Reshaping a nanobody against a PilZ protein

The surface covered by the starting nanobody was built mainly from a helix, greasy in the middle and charged toward its ends, and a neighbouring loop and strand. It belongs to our target, the type IV pilus assembly protein PilZ from Terriglobales.

Target sequence: MNMDDRRKFERIALPDSTKVFAHDKQGERLGRVRVIGRGGLLIETRQAFDPGSHHELVLVDDTEGIKRPVPAVARYITPQGIGFEFETLEPDAAVEIGVIIGKYYSATAGH

Starting nanobody: QVQLVESGGGSVQAGGSLRLSCAASGSISSFSIVGWYRQAPGKQRELVAVISSRGFTNYADFVKGRFTISRDNAKNTVYLQMNSLKPEDTAVYYCKAIVYYGGDYSDSNSYWGQGTQVTVSS

Backbone model:
């Protein structure tokens, strides 16, 4: 399974200084979100995830006040972490993911 | 409670412009995210644009360059300026707001407007 086909529209790499994380449904931190787009994300984590497995990730952005469950499927393993594809996003989640993308995409626009 | 009321919809010929408004009955200025969705008959609702209370924006690929989202916090209102309209933009447009509580951002309320019709004829 290849996240590259699903990430060709819009995705961004998040700077190391960002506070965007994925937690599990019990509230334990899984890792930092390294890449995010409207269709999925990549989590830097030491935990193992079987490709094809379904999870309820909790997306956390402390600077925006976001703490949102997002259902996702683990798709592939990279040296940097685990790639996930979002399942059906609720409207609140889609709006919040859009803000995260807009925040870090436009941060490279210059001042 | 916050109530959202959309306005500014109507009929326009292709190439025309409309400005949608989403007016909130309560304050949305401090910690909120507002998005516009649209739904055409027989289609799934789709995200059009979002804006945060800090002014960060994002647009769906299909509307980039033609639409501009903005907000006027003093009026508790969010706008969608829609230019170069196409027949494919025909839909009911809905405003959605997420309002976050104080120092505990894990709590929020979410609100929908009732929608405003946009019809673009060729």
């Amino acid at each position: 399974m290849n996240m590259d086909d699903r990430r060709k529209f819009e995705r961004i790499a998040l700077p190391d200084s960002t506070k965007v994380f994925a937690h599990d449904k019990q509230g334990e931190r899984l890792g930092r979100v390294r890449v995010i787009g409207r269709g999925g994300l990549l989590i830097e984590t030491r935990q193992a995830f079987d490709p094809g497995s379904h999870h309820e990730l909790v997306l956390v952005d402390d600077t925006e006040g976001i703490k949102r469950p997002v259902p996702a499927v683990a798709r592939y393993i990279t040296p940097q972490g685990i790639g996930f594809e979002f399942e059906t996003l609720e409207p609140d989640a889609a709006v919040e993911i859009g803000v995260i993308i807009g925040k870090y995409y436009s941060a490279t626009a210059g001042h | 409670q916050v109530q959202l009321v959309e306005s500014g919809g109507g009929s326009v010929q292709a190439g025309g412009s409309l400005r949608l408004s989403c007016a909130a009955s309560g304050s949305i200025s401090s910690f909120s995210i507002v998005g516009w969705y649209r739904q055409a008959p027989g289609k799934q609702r789709e995200l059009v644009a979002v804006i945060s209370s800090r002014g960060f924006t994002n647009y769906a690929d299909f509307v980039k360059g033609r639409f501009t989202i903005s907000r006027d916090n003093a009026k508790n209102t969010v706008y969608l300026q829609m230019n170069s309209l196409k027949p494919e933009d025909t839909a009911v447009y809905y405003c959605k707001a997420i309002v976050y509580y104080g120092g505990d951002y894990s709590d929020s309320n979410s609100y929908w407007g009732q929608g405003t019709q946009v019809t673009v004829s060729s």

Residues are numbered sequentially along each chain, without an antibody numbering scheme. All structures here were computed, and every statement about binding rests on a prediction of interface quality, with nothing measured.

At the outset, the binder's Ile33, Val50 and Ile98 gathered around Val95 on the target helix, while its Tyr37 and Trp112 lay against Pro91. Binder Lys96 formed a salt bridge with target Asp92, and binder Arg54 formed one with Glu64 in the target loop. Each mutant was made from the running best and compared with it.

1. Y100S left predicted binding about unchanged. In CDR3, Tyr100 had rested on target Gly65 and hydrogen-bonded to Glu96, whereas serine only grazed Gly65. Binder Tyr105 picked up target Lys67, perhaps compensating. The starting design remained the running best.

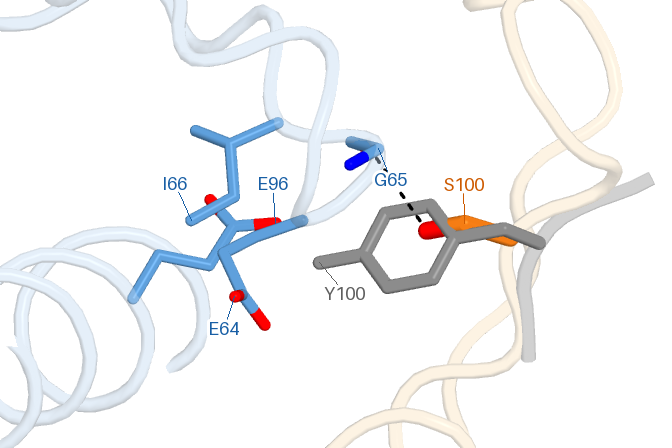
Y100S near target Glu64, Gly65, Ile66 and Glu96, with the old side chain gray, the new one orange and the target's residues blue. Each close-up shows one of several predicted models, with close polar atoms joined by dashes; the discussion ignores those that don't recur across predictions.

2. I33L + V50I + Y100L + S106N was predicted to impair binding severely. Binder Ile33 and Val50 had both leaned on target Val95 and Val99, and Ser106 on Lys67. The mutant could not be placed reliably. Reshaping a snug hydrophobic patch may be costly, but no single swap could be blamed.

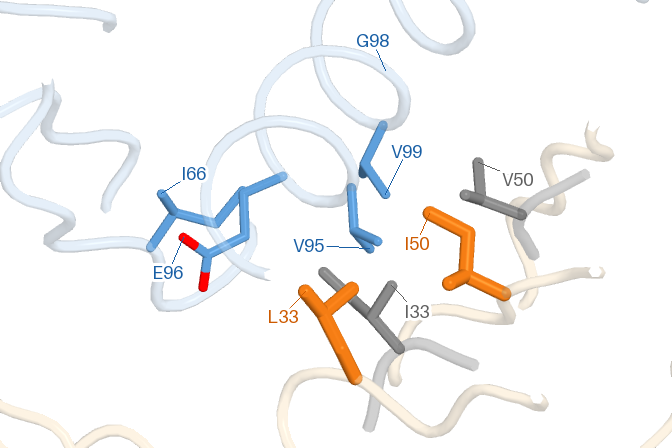
I33L and V50I beside target Ile66, Val95, Glu96, Gly98 and Val99.

3. S52D made a far poorer predicted binder. Ser52, in CDR2, had sat against target Val99, and with aspartate no dependable complex emerged. A carboxylate would plausibly be unwelcome between that valine and the acidic Glu64.

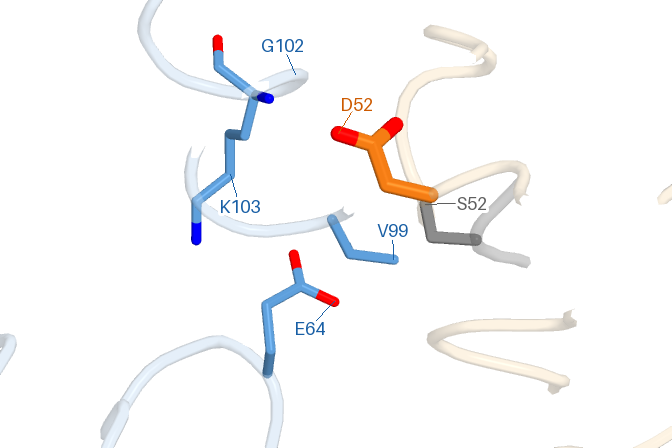
S52D among target Glu64, Val99, Gly102 and Lys103.

4. With R54N + S106E + S108G + S110N, predicted affinity was much lower. These swaps removed the arginine paired with target Glu64, altered the serine hydrogen-bonded to Asp92, and changed residues near Lys67 and Arg68. The binding arrangement became uncertain, so their separate effects could not be read.

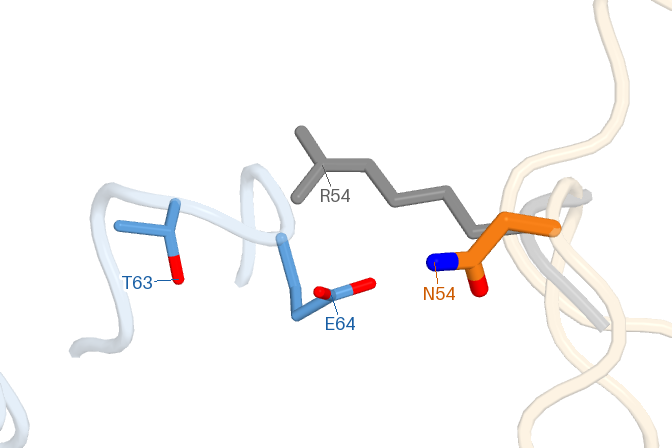
R54N near target Thr63 and Glu64, with the mutant overlaid on the earlier pose.

5. S52I was predicted to bind far more weakly. Isoleucine might seem a natural partner for target Val99, yet this mutant also lacked a trustworthy pose. Since both a charged and a greasy replacement fared badly, the likely constraint at position 52 was space.

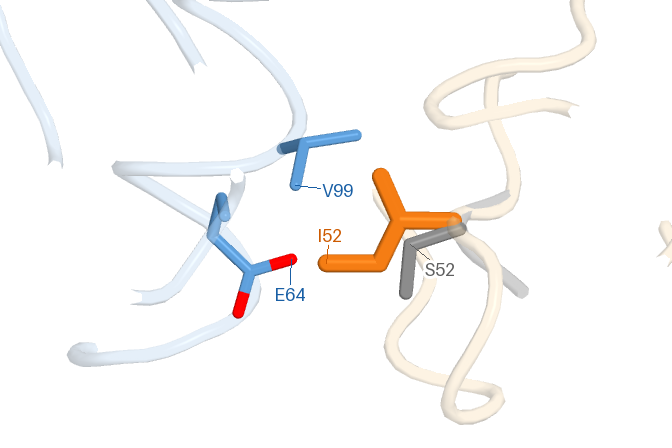
S52I near target Glu64 and Val99, with the mutant overlaid on the earlier pose.

6. For V50W, predicted binding was sharply reduced. Binder Val50 had fitted against target Val95, Gly98 and Val99, and the mutant found no convincing placement. A glycine lets a partner approach a helix closely, and the large indole probably held the two apart.

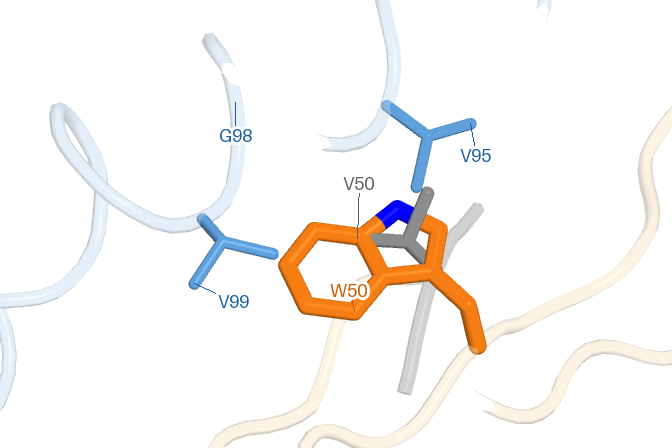
V50W facing target Val95, Gly98 and Val99.

7. R54K made little difference to predicted affinity. Arginine had paired with target Glu64 while lying near the like-charged Lys103. Lysine instead hydrogen-bonded to the backbone of Thr63, suggesting that the salt bridge was replaceable. The starting design was still the running best.

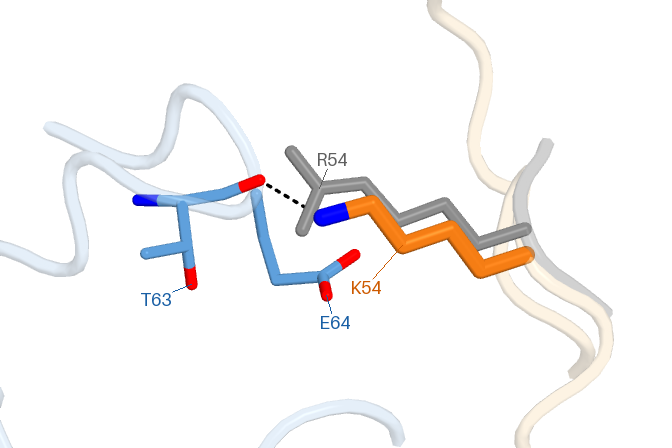
R54K beside target Thr63 and Glu64.

8. Y105G was predicted to improve binding. The CDR3 tyrosine had lain on target Gly65, while glycine only brushed Gly65, Ile66 and Lys67. Binder Tyr100 now reached target Ile66, although binder Asp61 lost its salt bridge to Arg38. Removing the ring may have let the loop settle more comfortably. This mutant became the running best.

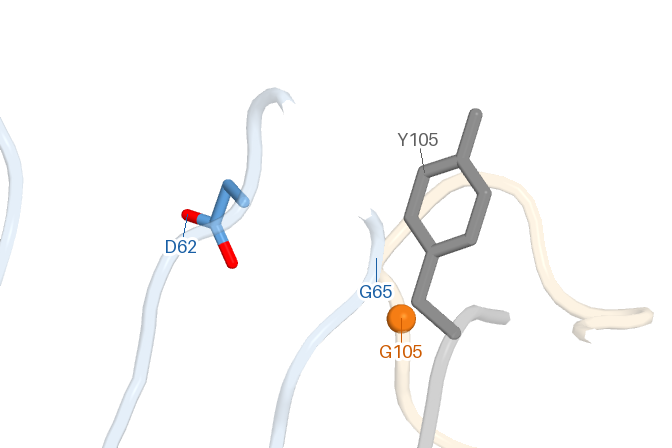
Y105G near target Asp62 and Gly65.

9. After F56S, predicted binding was essentially unchanged. In the running best, this CDR2 phenylalanine touched target Glu64 and Lys103, and serine kept only Lys103. Binder Asn58 gained contact with Gly102, while Arg54 lost its bridge to Glu64. The ring seemed dispensable in this pose, but the swap was not carried forward.

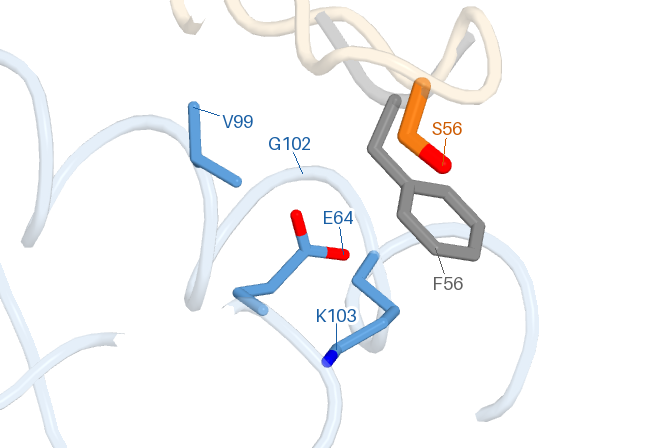
F56S among target Glu64, Val99, Gly102 and Lys103.

10. G35T + T57W + N58L + Y59N was a poorer predicted binder. Binder Asn58 had hydrogen-bonded to target Arg38 and rested on Gly98 and Ile101, but leucine merely skimmed the helix. Position 59 lost its backbone bond to Arg38, Trp57 found no steady partner, and Thr35 added little. The binder shifted, gaining contacts with target Glu64 but loosening at Pro91 and Val95, an apparently unprofitable exchange.

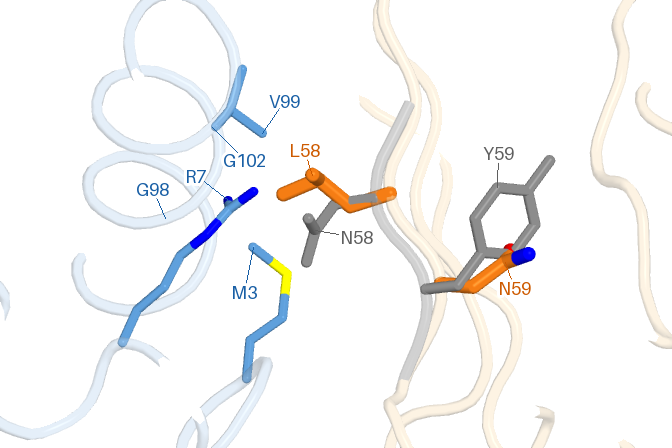
N58L and Y59N near target Met3, Arg7, Gly98, Val99 and Gly102, with the old binder overlaid on the new pose.

11. F56H + Y59F + D104E + S106E was predicted to bind about as tightly as the running best. His56 still touched target Lys103, and Phe59 kept the bond to Arg38, which needed only its backbone. Neither new glutamate engaged the target steadily, which may explain their tolerance. None of these swaps was kept.

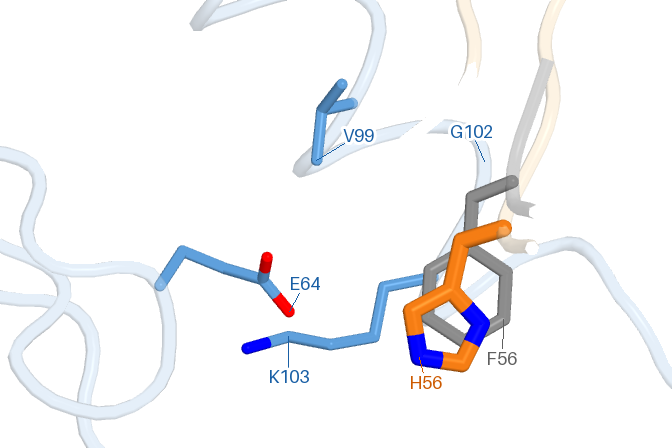
F56H beside target Glu64, Val99, Gly102 and Lys103.

12. Predicted affinity fell steeply with S32D + N58K + Y100F + G105Y. Position 32 had no steady contact to lose. However, lysine put a positive charge where Asn58 had bonded to target Arg38, Phe100 lacked the hydroxyl to offer Glu96, and the ring returned at 105. Without a reliable pose, these remained only possible causes.

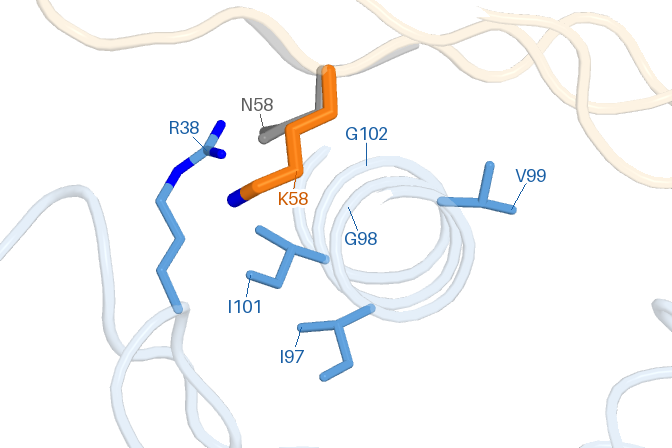
N58K near target Arg38, Ile97, Gly98, Val99, Ile101 and Gly102, with the mutant overlaid on the earlier pose.

13. R54A + F56Y + N58W + S108N was predicted to bind more tightly. The binder shifted, and the Arg54 salt bridge gave way to hydrogen bonds with target Glu64 from Ser52, Ser53 and the backbone of Ala54. Tyr56 lay across target Val99, Gly102 and Lys103. Asn108 bonded to the backbone of Lys67, where serine had only grazed Arg68. Trp58 made no steady contact, and the binder's Tyr37 and Ile33 let go of Pro91 and Val95, respectively. The closer hold on the target loop probably outweighed these losses, though no swap earned individual credit. This became the running best, with all four swaps kept.

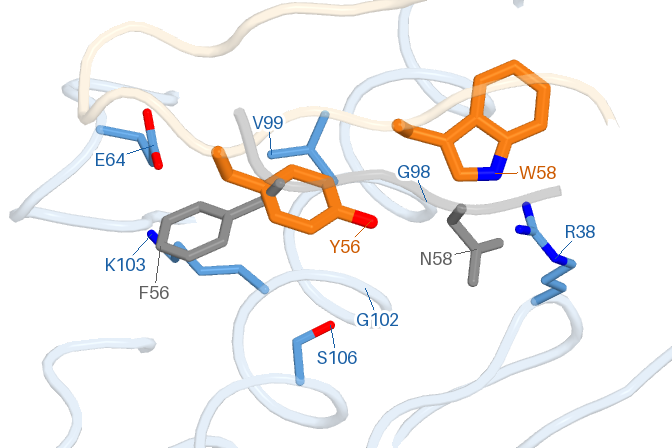
F56Y and N58W with target Arg38, Glu64, Gly98, Val99, Gly102, Lys103 and Ser106.

14. F31Y + I98T + G102R + D104Y was predicted to impair binding greatly. Binder Phe31 had rested on target Gly65 and Ile98 on Asp92, while binder Gly102 and Asp104 hovered near Lys67. The complex could no longer be modelled with confidence. Added bulk and positive charge beside that lysine were plausible, unproven culprits.

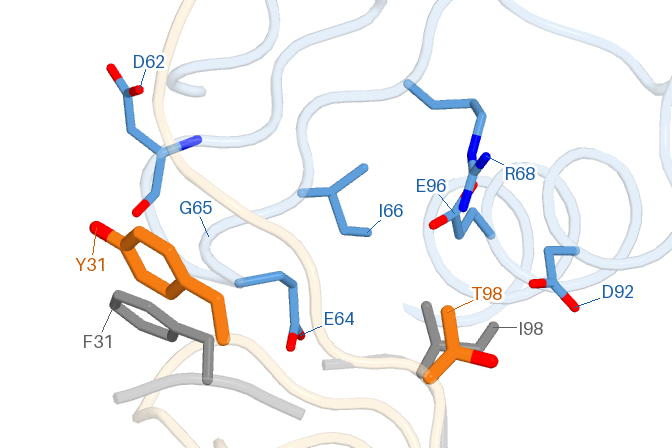
F31Y and I98T near target Asp62, Glu64, Gly65, Ile66, Arg68, Asp92 and Glu96, with the mutant overlaid on the earlier pose.

15. With I33V + S52T + Y56L + N108V, predicted binding was greatly reduced. The shorter Val33 scarcely reached target Ile66 and Glu96, and Val108 traded the bond to Lys67 for contact with Pro69. Leu56 touched Glu64, Val99 and Lys103 but missed Gly102. Thr52 still bonded to Glu64, yet the backbone bonds from Ser53 and Ala54 vanished. That would fit crowding at position 52, although the swaps were not separated.

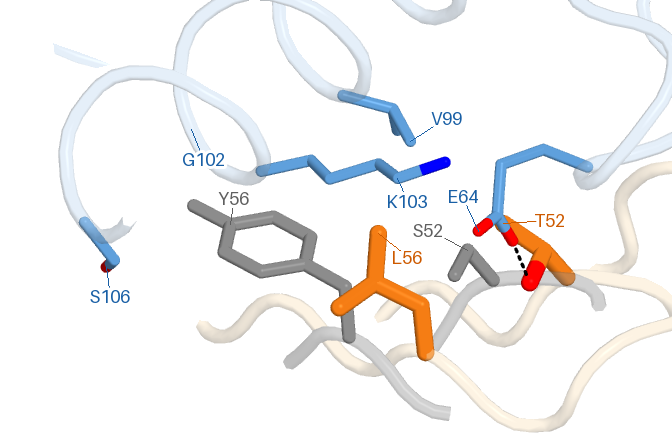
Y56L and S52T beside target Glu64, Val99, Gly102, Lys103 and Ser106.

16. A54V + Y56R + T57R + N108K gave a much lower predicted affinity. The swaps altered the residues holding target Glu64, the helix and the Lys67 backbone, plus the uninvolved Thr57. No credible pose remained. Repulsion between the added positive charges and target Lys103 and Lys67 may have contributed.

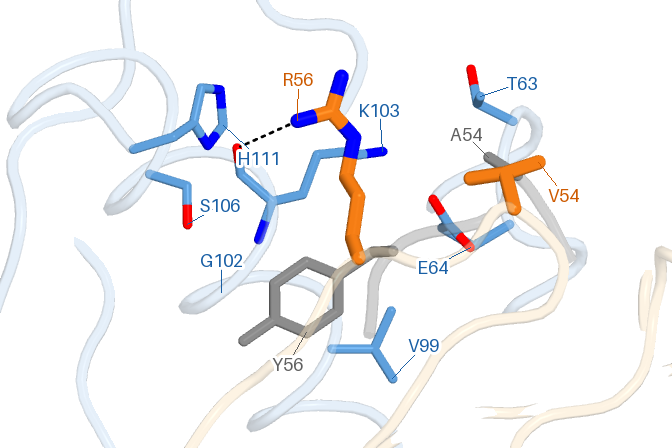
Y56R and A54V near target Thr63, Glu64, Val99, Gly102, Lys103, Ser106 and His111.

17. F31L left predicted binding about where it was. The CDR1 phenylalanine had touched target Gly65, and leucine made no lasting contact, so that interaction apparently mattered little. The swap was not kept.

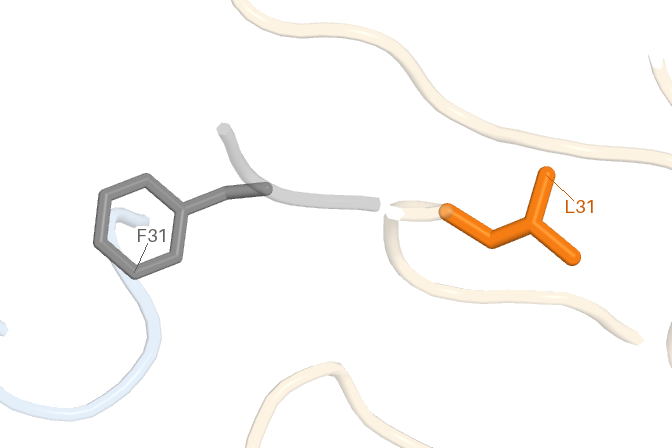
F31L with the old binder overlaid on the new pose and no target residue close enough to be drawn.

The best design overall was mutant 13, carrying R54A + F56Y + N58W + Y105G + S108N. It was a better predicted binder than the start, with a confidently modelled interface.

Final nanobody: QVQLVESGGGSVQAGGSLRLSCAASGSISSFSIVGWYRQAPGKQRELVAVISSAGYTWYADFVKGRFTISRDNAKNTVYLQMNSLKPEDTAVYYCKAIVYYGGDGSDNNSYWGQGTQVTVSS

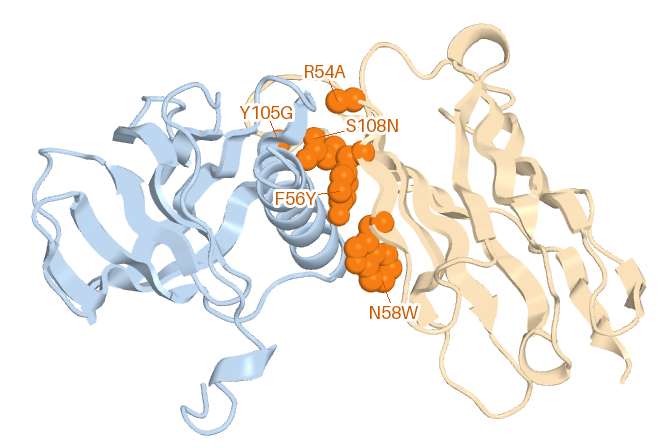
The whole final complex, with the target pale blue, the binder pale orange and side chains that differ from the start as orange spheres.

So what did this target want? The predictions favored a compact CDR2 turn, Ser52, Ser53 and Ala54, offering hydrogen bonds to target Glu64. They favored glycine at binder position 105 and, as part of a group, Tyr56 along the helix and Asn108 against the Lys67 backbone. Binder Ile33 and Tyr100 covered target Ile66 and Glu96, while the positive Lys96, hydrophobic Ile98 and polar Ser110 surrounded Asp92. Ring contacts were not always needed, since single swaps at 31, 56 and 100 were tolerated in the designs where they were tried.

The clearest things to avoid, in these predictions, were anything larger than serine at position 52 and a bulky ring at 50. More tentatively, they argued against reshaping Ile33 or adding positive charge near target Arg38, Lys67 and Lys103.